# Side-chain swaps in a nanobody designed against thioredoxin

The target is thioredoxin from an Omnitrophica bacterium.

Target sequence: MEKKLTGENFETEVIDSQTPVLVDFWAPWCGPCKMISPYIEELAKEYEGRLKVCKLSVDDAPEIATKYTIMSIPALMIFKEGKVMEKRAGAIGKSELEKFIRPYVA

Starting nanobody, numbered sequentially along the chain: QVQLQESGGGLVQPGGSLRLSCIASGRIFSLYAMGWFRQVPGKERTFVSGITLSDGRTYYVNSVKGRFTISRDRAKNTVYLQMNSLKPEDTAVYYCAADDIEENQVYWGQGTQVTVSS

Modelled complex:
Amino acid sequence: MEKKLTGENFETEVIDSQTPVLVDFWAPWCGPCKMISPYIEELAKEYEGRLKVCKLSVDDAPEIATKYTIMSIPALMIFKEGKVMEKRAGAIGKSELEKFIRPYVA
Amino acid sequence: QVQLQESGGGLVQPGGSLRLSCIASGRIFSLYAMGWFRQVPGKERTFVSGITLSDGRTYYVNSVKGRFTISRDRAKNTVYLQMNSLKPEDTAVYYCAADDIEENQVYWGQGTQVTVSS
């Protein structure tokens, strides 16, 4: 299950995480975001314990989206040890999503 | 390198309109998105609007939805921000930004001042 991010929990859930974190930047008005959501949920189950999967609404936490210069959604970011390791924007298929996350999980 | 040149700022009365332009040049073929941010002195830069260059999908912060329109001219590598029904709260320096996902690099313009005052 994806963890909901806010300005209050972002540091604890993402920056301080002991496991790699996938952050899904989205919004309720974003149709393409909804198209990739099932793929993210499937991969969250597959990589449970090896990848933390979080979501952040750009409407609810615009200051975080601005900090990471998110200017289009959907956007995905991989964090490891508090650092951004990879960024991918645009709607992608499950195969491409798995290729995006696989190098960063053991 | 990518260079961004903004234009179109100025002084306008409340309710007025301005159109900002941002021309991108240099190694632009790997740009994924372009957009606009704005900054009031003493505060952090905030997102205004963006456009995905591959499919033209647009995005707006809630405070400008229905008033601002981002668009592009592919032939000129230019992104526009049409700002209608301007309010004093829209007063800021507006920065063009471009996201180069392959280089993991965001490029910024120098900014253009927009002032909305009665």

All structures and binding outcomes here are predicted by computation, not measured.

## The three binding loops

Round 1 makes the swap R57S in the binder's CDR2. The starting design has no reliable placement on the target, so Arg57 has no contacts to assign. In predicted binding, the R57S variant outperforms the start and is carried forward. Ser57 makes no lasting contact with the target, so its contacts do not explain the gain. Arginine may sit awkwardly among this particular set of neighbors.

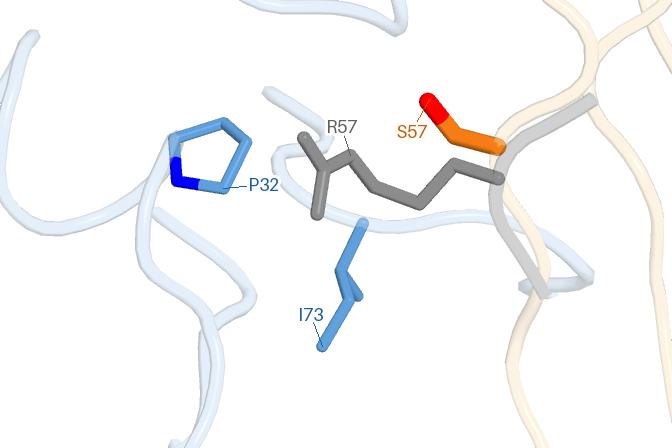
R57S near target Pro32 and Ile73, with the old side chain gray, the new one orange and target residues blue. Each close-up shows one of several predicted models, with close polar atoms joined by dashes; only those that persist from model to model count as bonds in the text.

Round 2 tries N104S in CDR3, where Asn104 grazes target Val84 and Lys87. The predicted outcome is a loss of affinity relative to the best design so far, and Asn104 stays. Ser104 only brushes target Glu86 and Lys87. A shorter polar side chain probably offers this target strand too little surface.

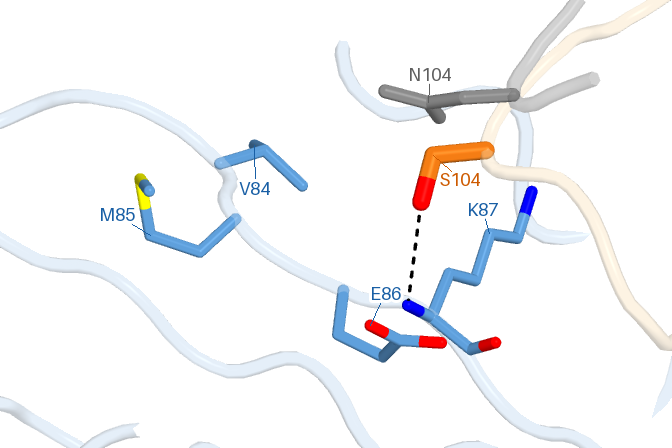
N104S beside target Val84, Met85, Glu86 and Lys87.

Round 3 combines Y32L/V106G. In CDR1, Tyr32 rests on target Ala89 and hydrogen-bonds to its backbone, while Val106 in CDR3 lies against target Thr69. The mutant should bind less avidly than the best design so far, and is dropped. Leu32 settles on target Lys87, and Gly106 hardly reaches Thr69. Backbone hydrogen bonds appear from binder Arg45 to target Thr66 and from binder Asp100 and Glu103 to target Lys87. However, binder Tyr59, Asp99 and Ile101 lose their packing on target Trp29, Met71 and Lys87, respectively. Glycine may loosen CDR3 and shift the interface, though this round cannot separate the swaps.

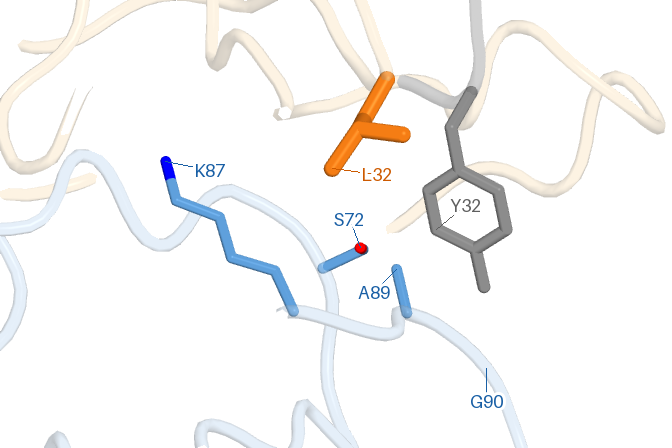
Y32L with target Ser72, Lys87, Ala89 and Gly90.

## Around target Met71 and Ser72

Round 4 brings I51L/T52Y to CDR2, where Ile51 skims target Met71 and Thr52 hydrogen-bonds to target Ser72. Under these swaps, predicted affinity goes down sharply, and neither is kept. The variant cannot be placed on the target with confidence. A tyrosine ring may be too large for the space beside Ser72, but Leu51 could also contribute.

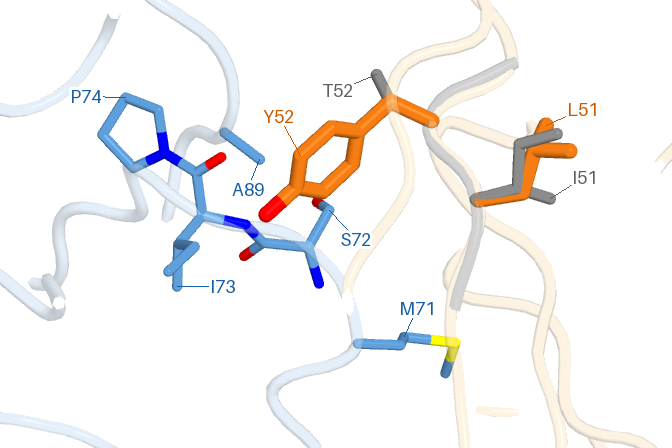
I51L/T52Y laid onto the earlier design's pose, with target Met71, Ser72, Ile73, Pro74 and Ala89.

Round 5 tests G50E/Y59F, also in CDR2. Gly50 lightly contacts target Met71, and Tyr59 spreads across target Trp29, Val58, Ile70, Met71 and Ser72. This variant is predicted to be a far weaker binder than the best design so far, and is set aside. No dependable pose emerges. Phenylalanine removes only a hydroxyl, whereas glutamate adds bulk and charge beside a nonpolar methionine, making G50E the likelier, though unproven, cause.

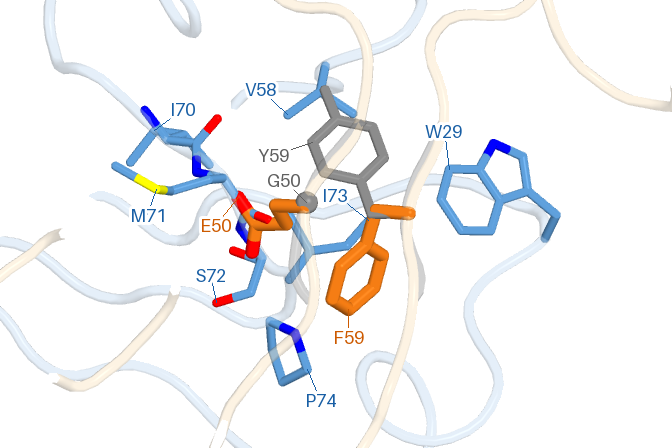
G50E/Y59F laid onto the earlier design's pose, with target Trp29, Val58 and Ile70 through Pro74.

Round 6 changes that same broadly packed tyrosine alone, with Y59H. The variant's modelled binding underperforms the best design so far, so Tyr59 remains. His59 still lies against target Trp29, Met71 and Ser72 and adds a hydrogen bond to the Met71 backbone, but it gives up Val58 and Ile70. The new bond apparently does not repay the smaller ring's lost reach.

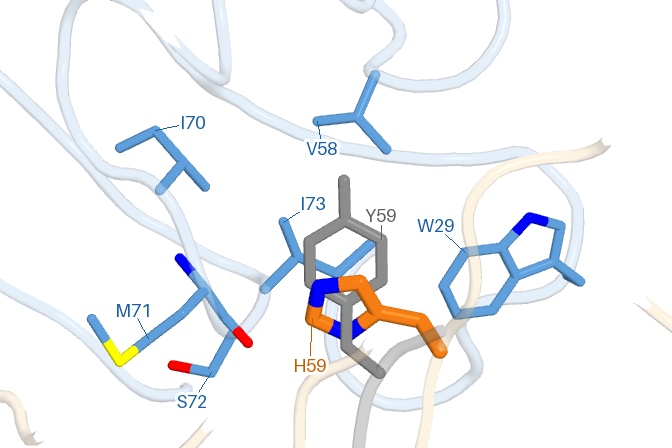
Y59H among target Trp29, Val58 and Ile70 through Ile73.

Round 7 makes Y32V/G35F in CDR1. Tyr32 packs and hydrogen-bonds at target Ala89, and Gly35 just reaches target Met71. The prediction is a large loss of affinity, and both swaps are discarded. With no trustworthy pose, there are no new contacts to read. A phenyl ring in place of glycine plausibly crowds Met71, although its effect is not isolated.

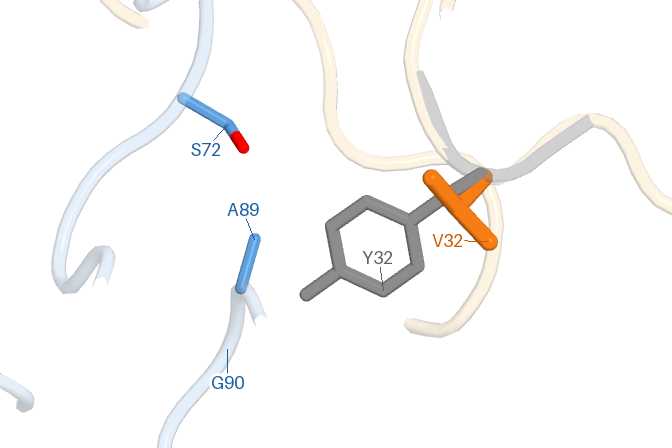
Y32V laid onto the earlier design's pose, with target Ser72, Ala89 and Gly90.

Round 8 applies T52N to the CDR2 threonine that hydrogen-bonds to target Ser72. The mutant is expected to bind more avidly than the best design so far, and T52N joins R57S. Asn52 only grazes target Ser72 and Gly90, and binder Ala33 no longer packs against target Met71. These contacts do not explain the gain, but they suggest that the threonine's hydrogen bond is dispensable.

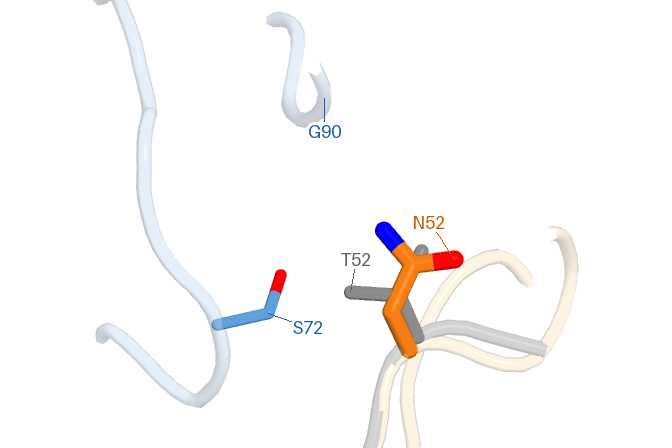
T52N beside target Ser72 and Gly90.

Round 9 tries A33Q in CDR1, where Ala33 now brushes target Met71 and Ser72. Under A33Q, computed affinity goes down, and alanine is retained. Gln33 presses on Met71 and hydrogen-bonds to Ser72, but binder Tyr59 loses its packing against target Ile70 and Met71. The longer side chain seems to win its contacts at a neighbor's expense.

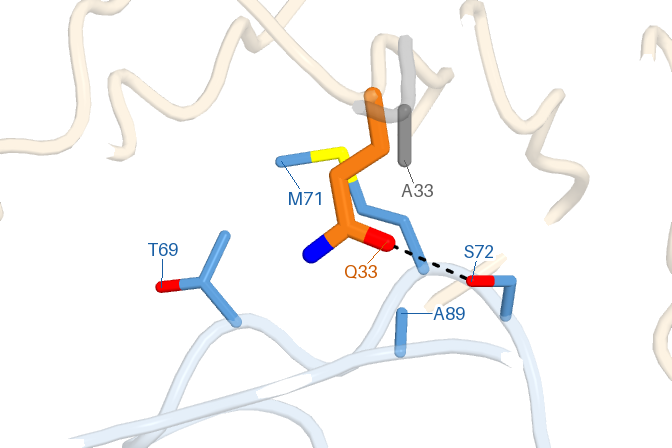
A33Q with target Thr69, Met71, Ser72 and Ala89.

Round 10 pairs N52L/A98I. Asn52 skims target Ser72 and Gly90, and Ala98 in CDR3 skims target Met71. The variant is modelled as a much weaker binder than the best design so far, and is not kept. Leu52 has only glancing contact with target Ser72, Ala89 and Gly90, as Ile98 does with Met71. Binder Ala33 regains its packing on Met71, while binder Tyr59 loses target Ile70. The added nonpolar bulk may disturb the fit without finding a place to pack, and either swap could be responsible.

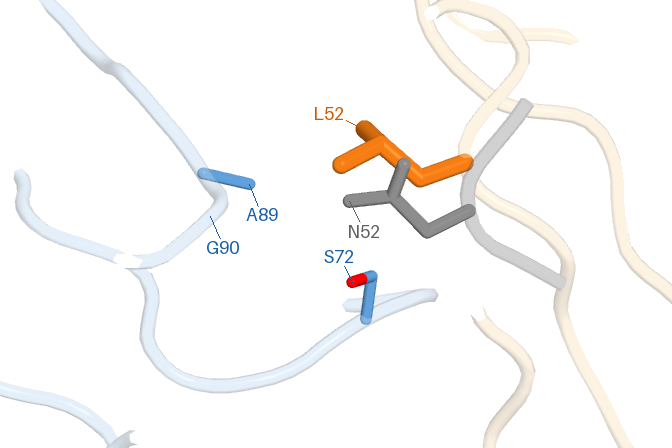
N52L near target Ser72, Ala89 and Gly90.

## The loop bases facing target Thr69 and Met71

Round 11 makes V106I at the CDR3 valine that rests on target Thr69. The variant's predicted binding parallels the best design so far, which keeps Val106. Ile106 rests on the same threonine, suggesting that valine already supplies the branched, nonpolar surface this spot can use.

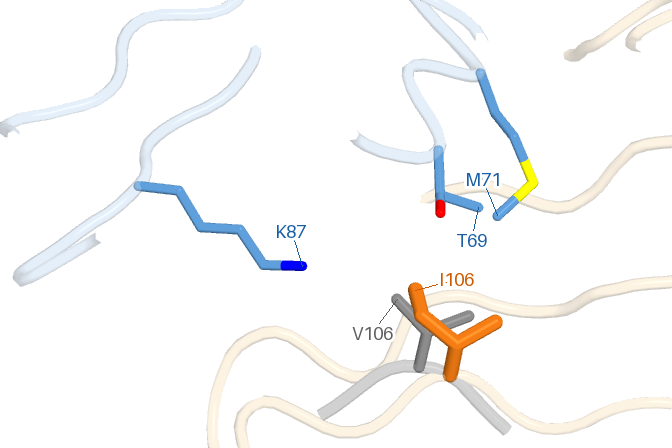
V106I with target Thr69, Met71 and Lys87.

Round 12 tests A33R/G50L. Both binder residues lightly touch target Met71, and Ala33 also reaches target Ser72. The computed outcome is a steep loss of affinity, so neither swap goes forward. The nanobody no longer finds a reliable pose. Two long side chains probably take up room that Met71 needs, though their separate effects are unknown.

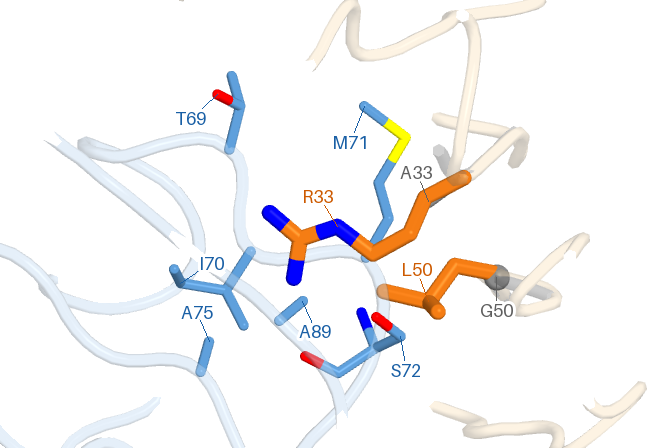
A33R/G50L laid onto the earlier design's pose, with target Thr69 through Ser72, Ala75 and Ala89.

Round 13 combines G50L/A97N. Gly50 grazes target Met71, and Ala97 in CDR3 sits against it. The mutant is expected to bind far less avidly than the best design so far, and is dropped. Its placement is again uncertain. Every variant that replaces Gly50 fares this way, which suggests a need for open space beside Met71. Each carries a second swap, however, and here the larger, polar Asn97 could itself suit methionine poorly.

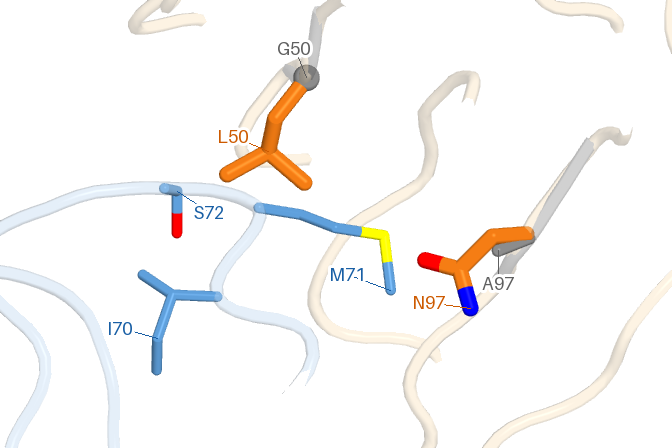
G50L/A97N laid onto the earlier design's pose, with target Ile70, Met71 and Ser72.

## The CDR2 flank and the target's Lys87 strand

Round 14 introduces Y59R/I101L. Tyr59 covers target Trp29, Val58 and Ile70 through Ser72, while Ile101 in CDR3 leans on target Lys87. Under this pair, predicted affinity goes up, and both swaps are carried forward. Arg59 packs against target Val58 and Ile73 and hydrogen-bonds to the Ile70 backbone, while Leu101 keeps the Lys87 contact. Arginine's long stem and hydrogen-bonding tip may serve where histidine falls short, but the credit cannot be divided between the swaps.

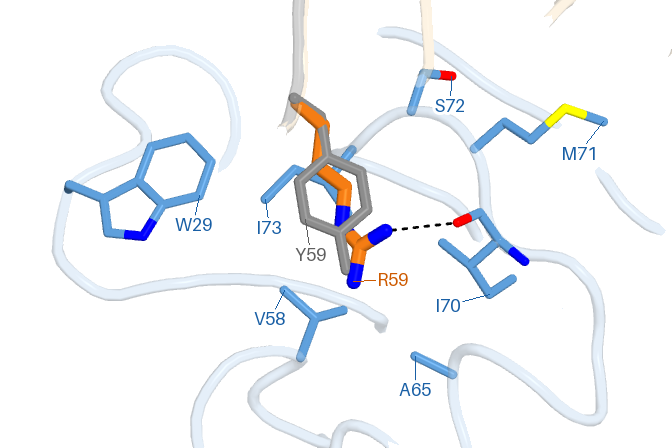
Y59R among target Trp29, Val58, Ala65 and Ile70 through Ile73.

Round 15 makes D99W in CDR3. Asp99 lies against target Met71 and forms a salt bridge with target Lys87. The variant is predicted to be a far weaker binder than the best design so far, and Asp99 stays. Trp99 spreads over target Met71, Lys87, Arg88 and Ala89, and binder Tyr32 gains a hydrogen bond to the backbone of target Gly90. The salt bridge is gone, though, and binder Arg59 loses its packing on target Ile73. Charge pairing likely matters more here than extra surface, and the large ring may also strain the fit.

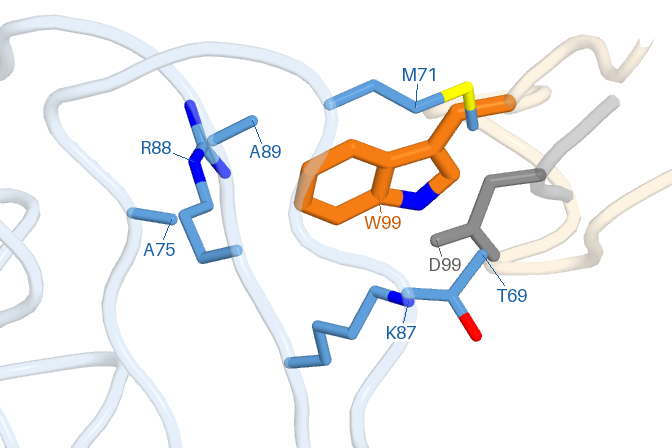
D99W with target Met71, Lys87, Arg88 and Ala89.

Round 16 tries S57R/N104L. Ser57 now skims target Ile73, and Asn104 skims target Val84 and Lys87. The variant's modelled binding outperforms the best design so far, and both swaps are kept. Arg57 rests on target Pro32, and Leu104 lies along target Glu86 and Lys87, plausibly against the nonpolar stems of those charged residues. Arg57 undoes the swap from round 1, so either it suits its altered surroundings or Leu104 outweighs its cost.

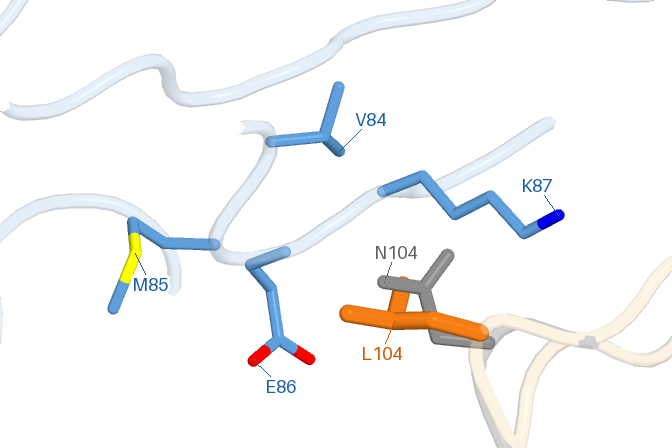
N104L beside target Val84, Met85, Glu86 and Lys87.

## CDR1 and the contact at target Thr69

Round 17 applies Y32G to the CDR1 tyrosine lying on target Ala89. The predicted outcome is essentially no change in affinity, and Tyr32 is retained. Gly32 has no persistent target contact, so the ring's packing appears to add little in this design. That hints that the losses in rounds 3 and 7 owe more to V106G and G35F, although those rounds use an earlier design.

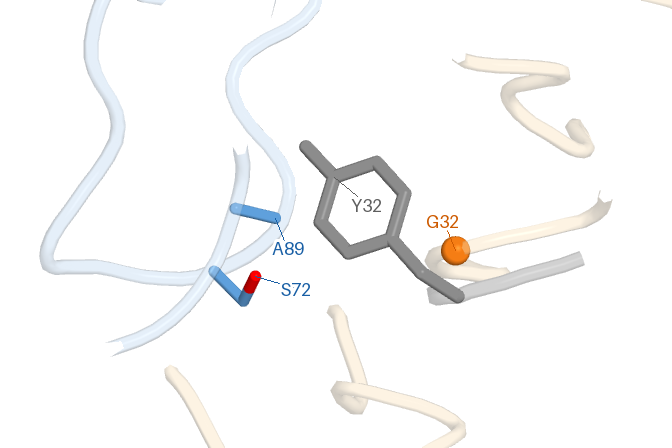
Y32G near target Ser72 and Ala89.

Round 18 pairs S30D/V106I. Ser30 in CDR1 makes no consistent contact, and Val106 sits against target Thr69. The mutant is expected to bind about as well as the best design so far, which stays unchanged. Asp30 also finds no stable partner, and Ile106 keeps the Thr69 contact. The added charge probably lies outside the interface, and isoleucine behaves as in round 11.

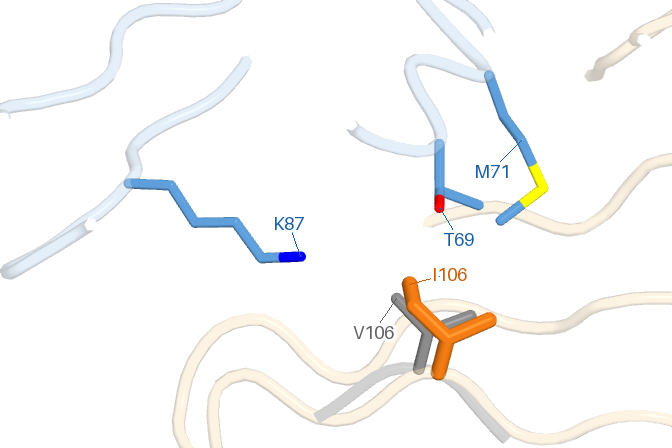
V106I alongside target Thr69, Met71 and Lys87.

## The whole interface

The best design overall comes from round 16. It differs from the start by T52N/Y59R/I101L/N104L, with position 57 back at arginine. Its predicted binding is far better than the start's, and its interface is modelled with confidence.

Final nanobody: QVQLQESGGGLVQPGGSLRLSCIASGRIFSLYAMGWFRQVPGKERTFVSGINLSDGRTRYVNSVKGRFTISRDRAKNTVYLQMNSLKPEDTAVYYCAADDLEELQVYWGQGTQVTVSS

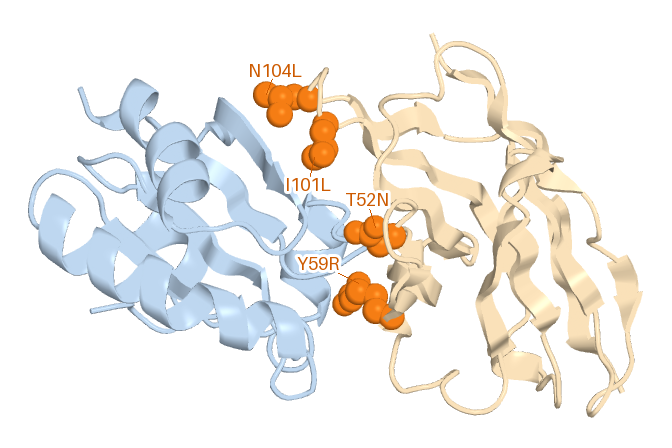
The final complex, with the target pale blue, the binder pale orange and side chains that differ from the start as orange spheres.

The predictions favor a binder that surrounds target Met71 while leaving it room. Binder Phe37, Phe47, Ala97 and Asp99 pack around that methionine. Binder Phe37, Val106 and Trp108 cover target Thr69, and the two framework phenylalanines also engage target Thr66, Phe47 through a backbone hydrogen bond. These framework aromatics are untested by swaps, while valine and isoleucine serve about equally at 106.

Along the target's Lys87 strand, the favored binder has aspartate at 99 for the salt bridge and leucines at 101 and 104 for packing. In CDR2, it has asparagine at 52, arginine at 57 against target Pro32, and a long, hydrogen-bonding side chain at 59. In the final model, Arg59 spans target Trp29, Val58, Met71 and Ser72 and bonds to the Ile70 backbone. The support for these arginines and leucines comes only from paired swaps. Binder positions 30 and 32 appear tolerant.

The predictions argue against shortening binder residues 59, 104 or 106, trading Asp99 for an aromatic ring, or placing a bulky hydrophobic residue at 52. They also favor keeping Ala33, Gly35, Gly50, Ala97 and Ala98 small, although only Ala33 among these is tested alone. Every variant that enlarges one of these small residues facing target Met71 is predicted to bind more weakly.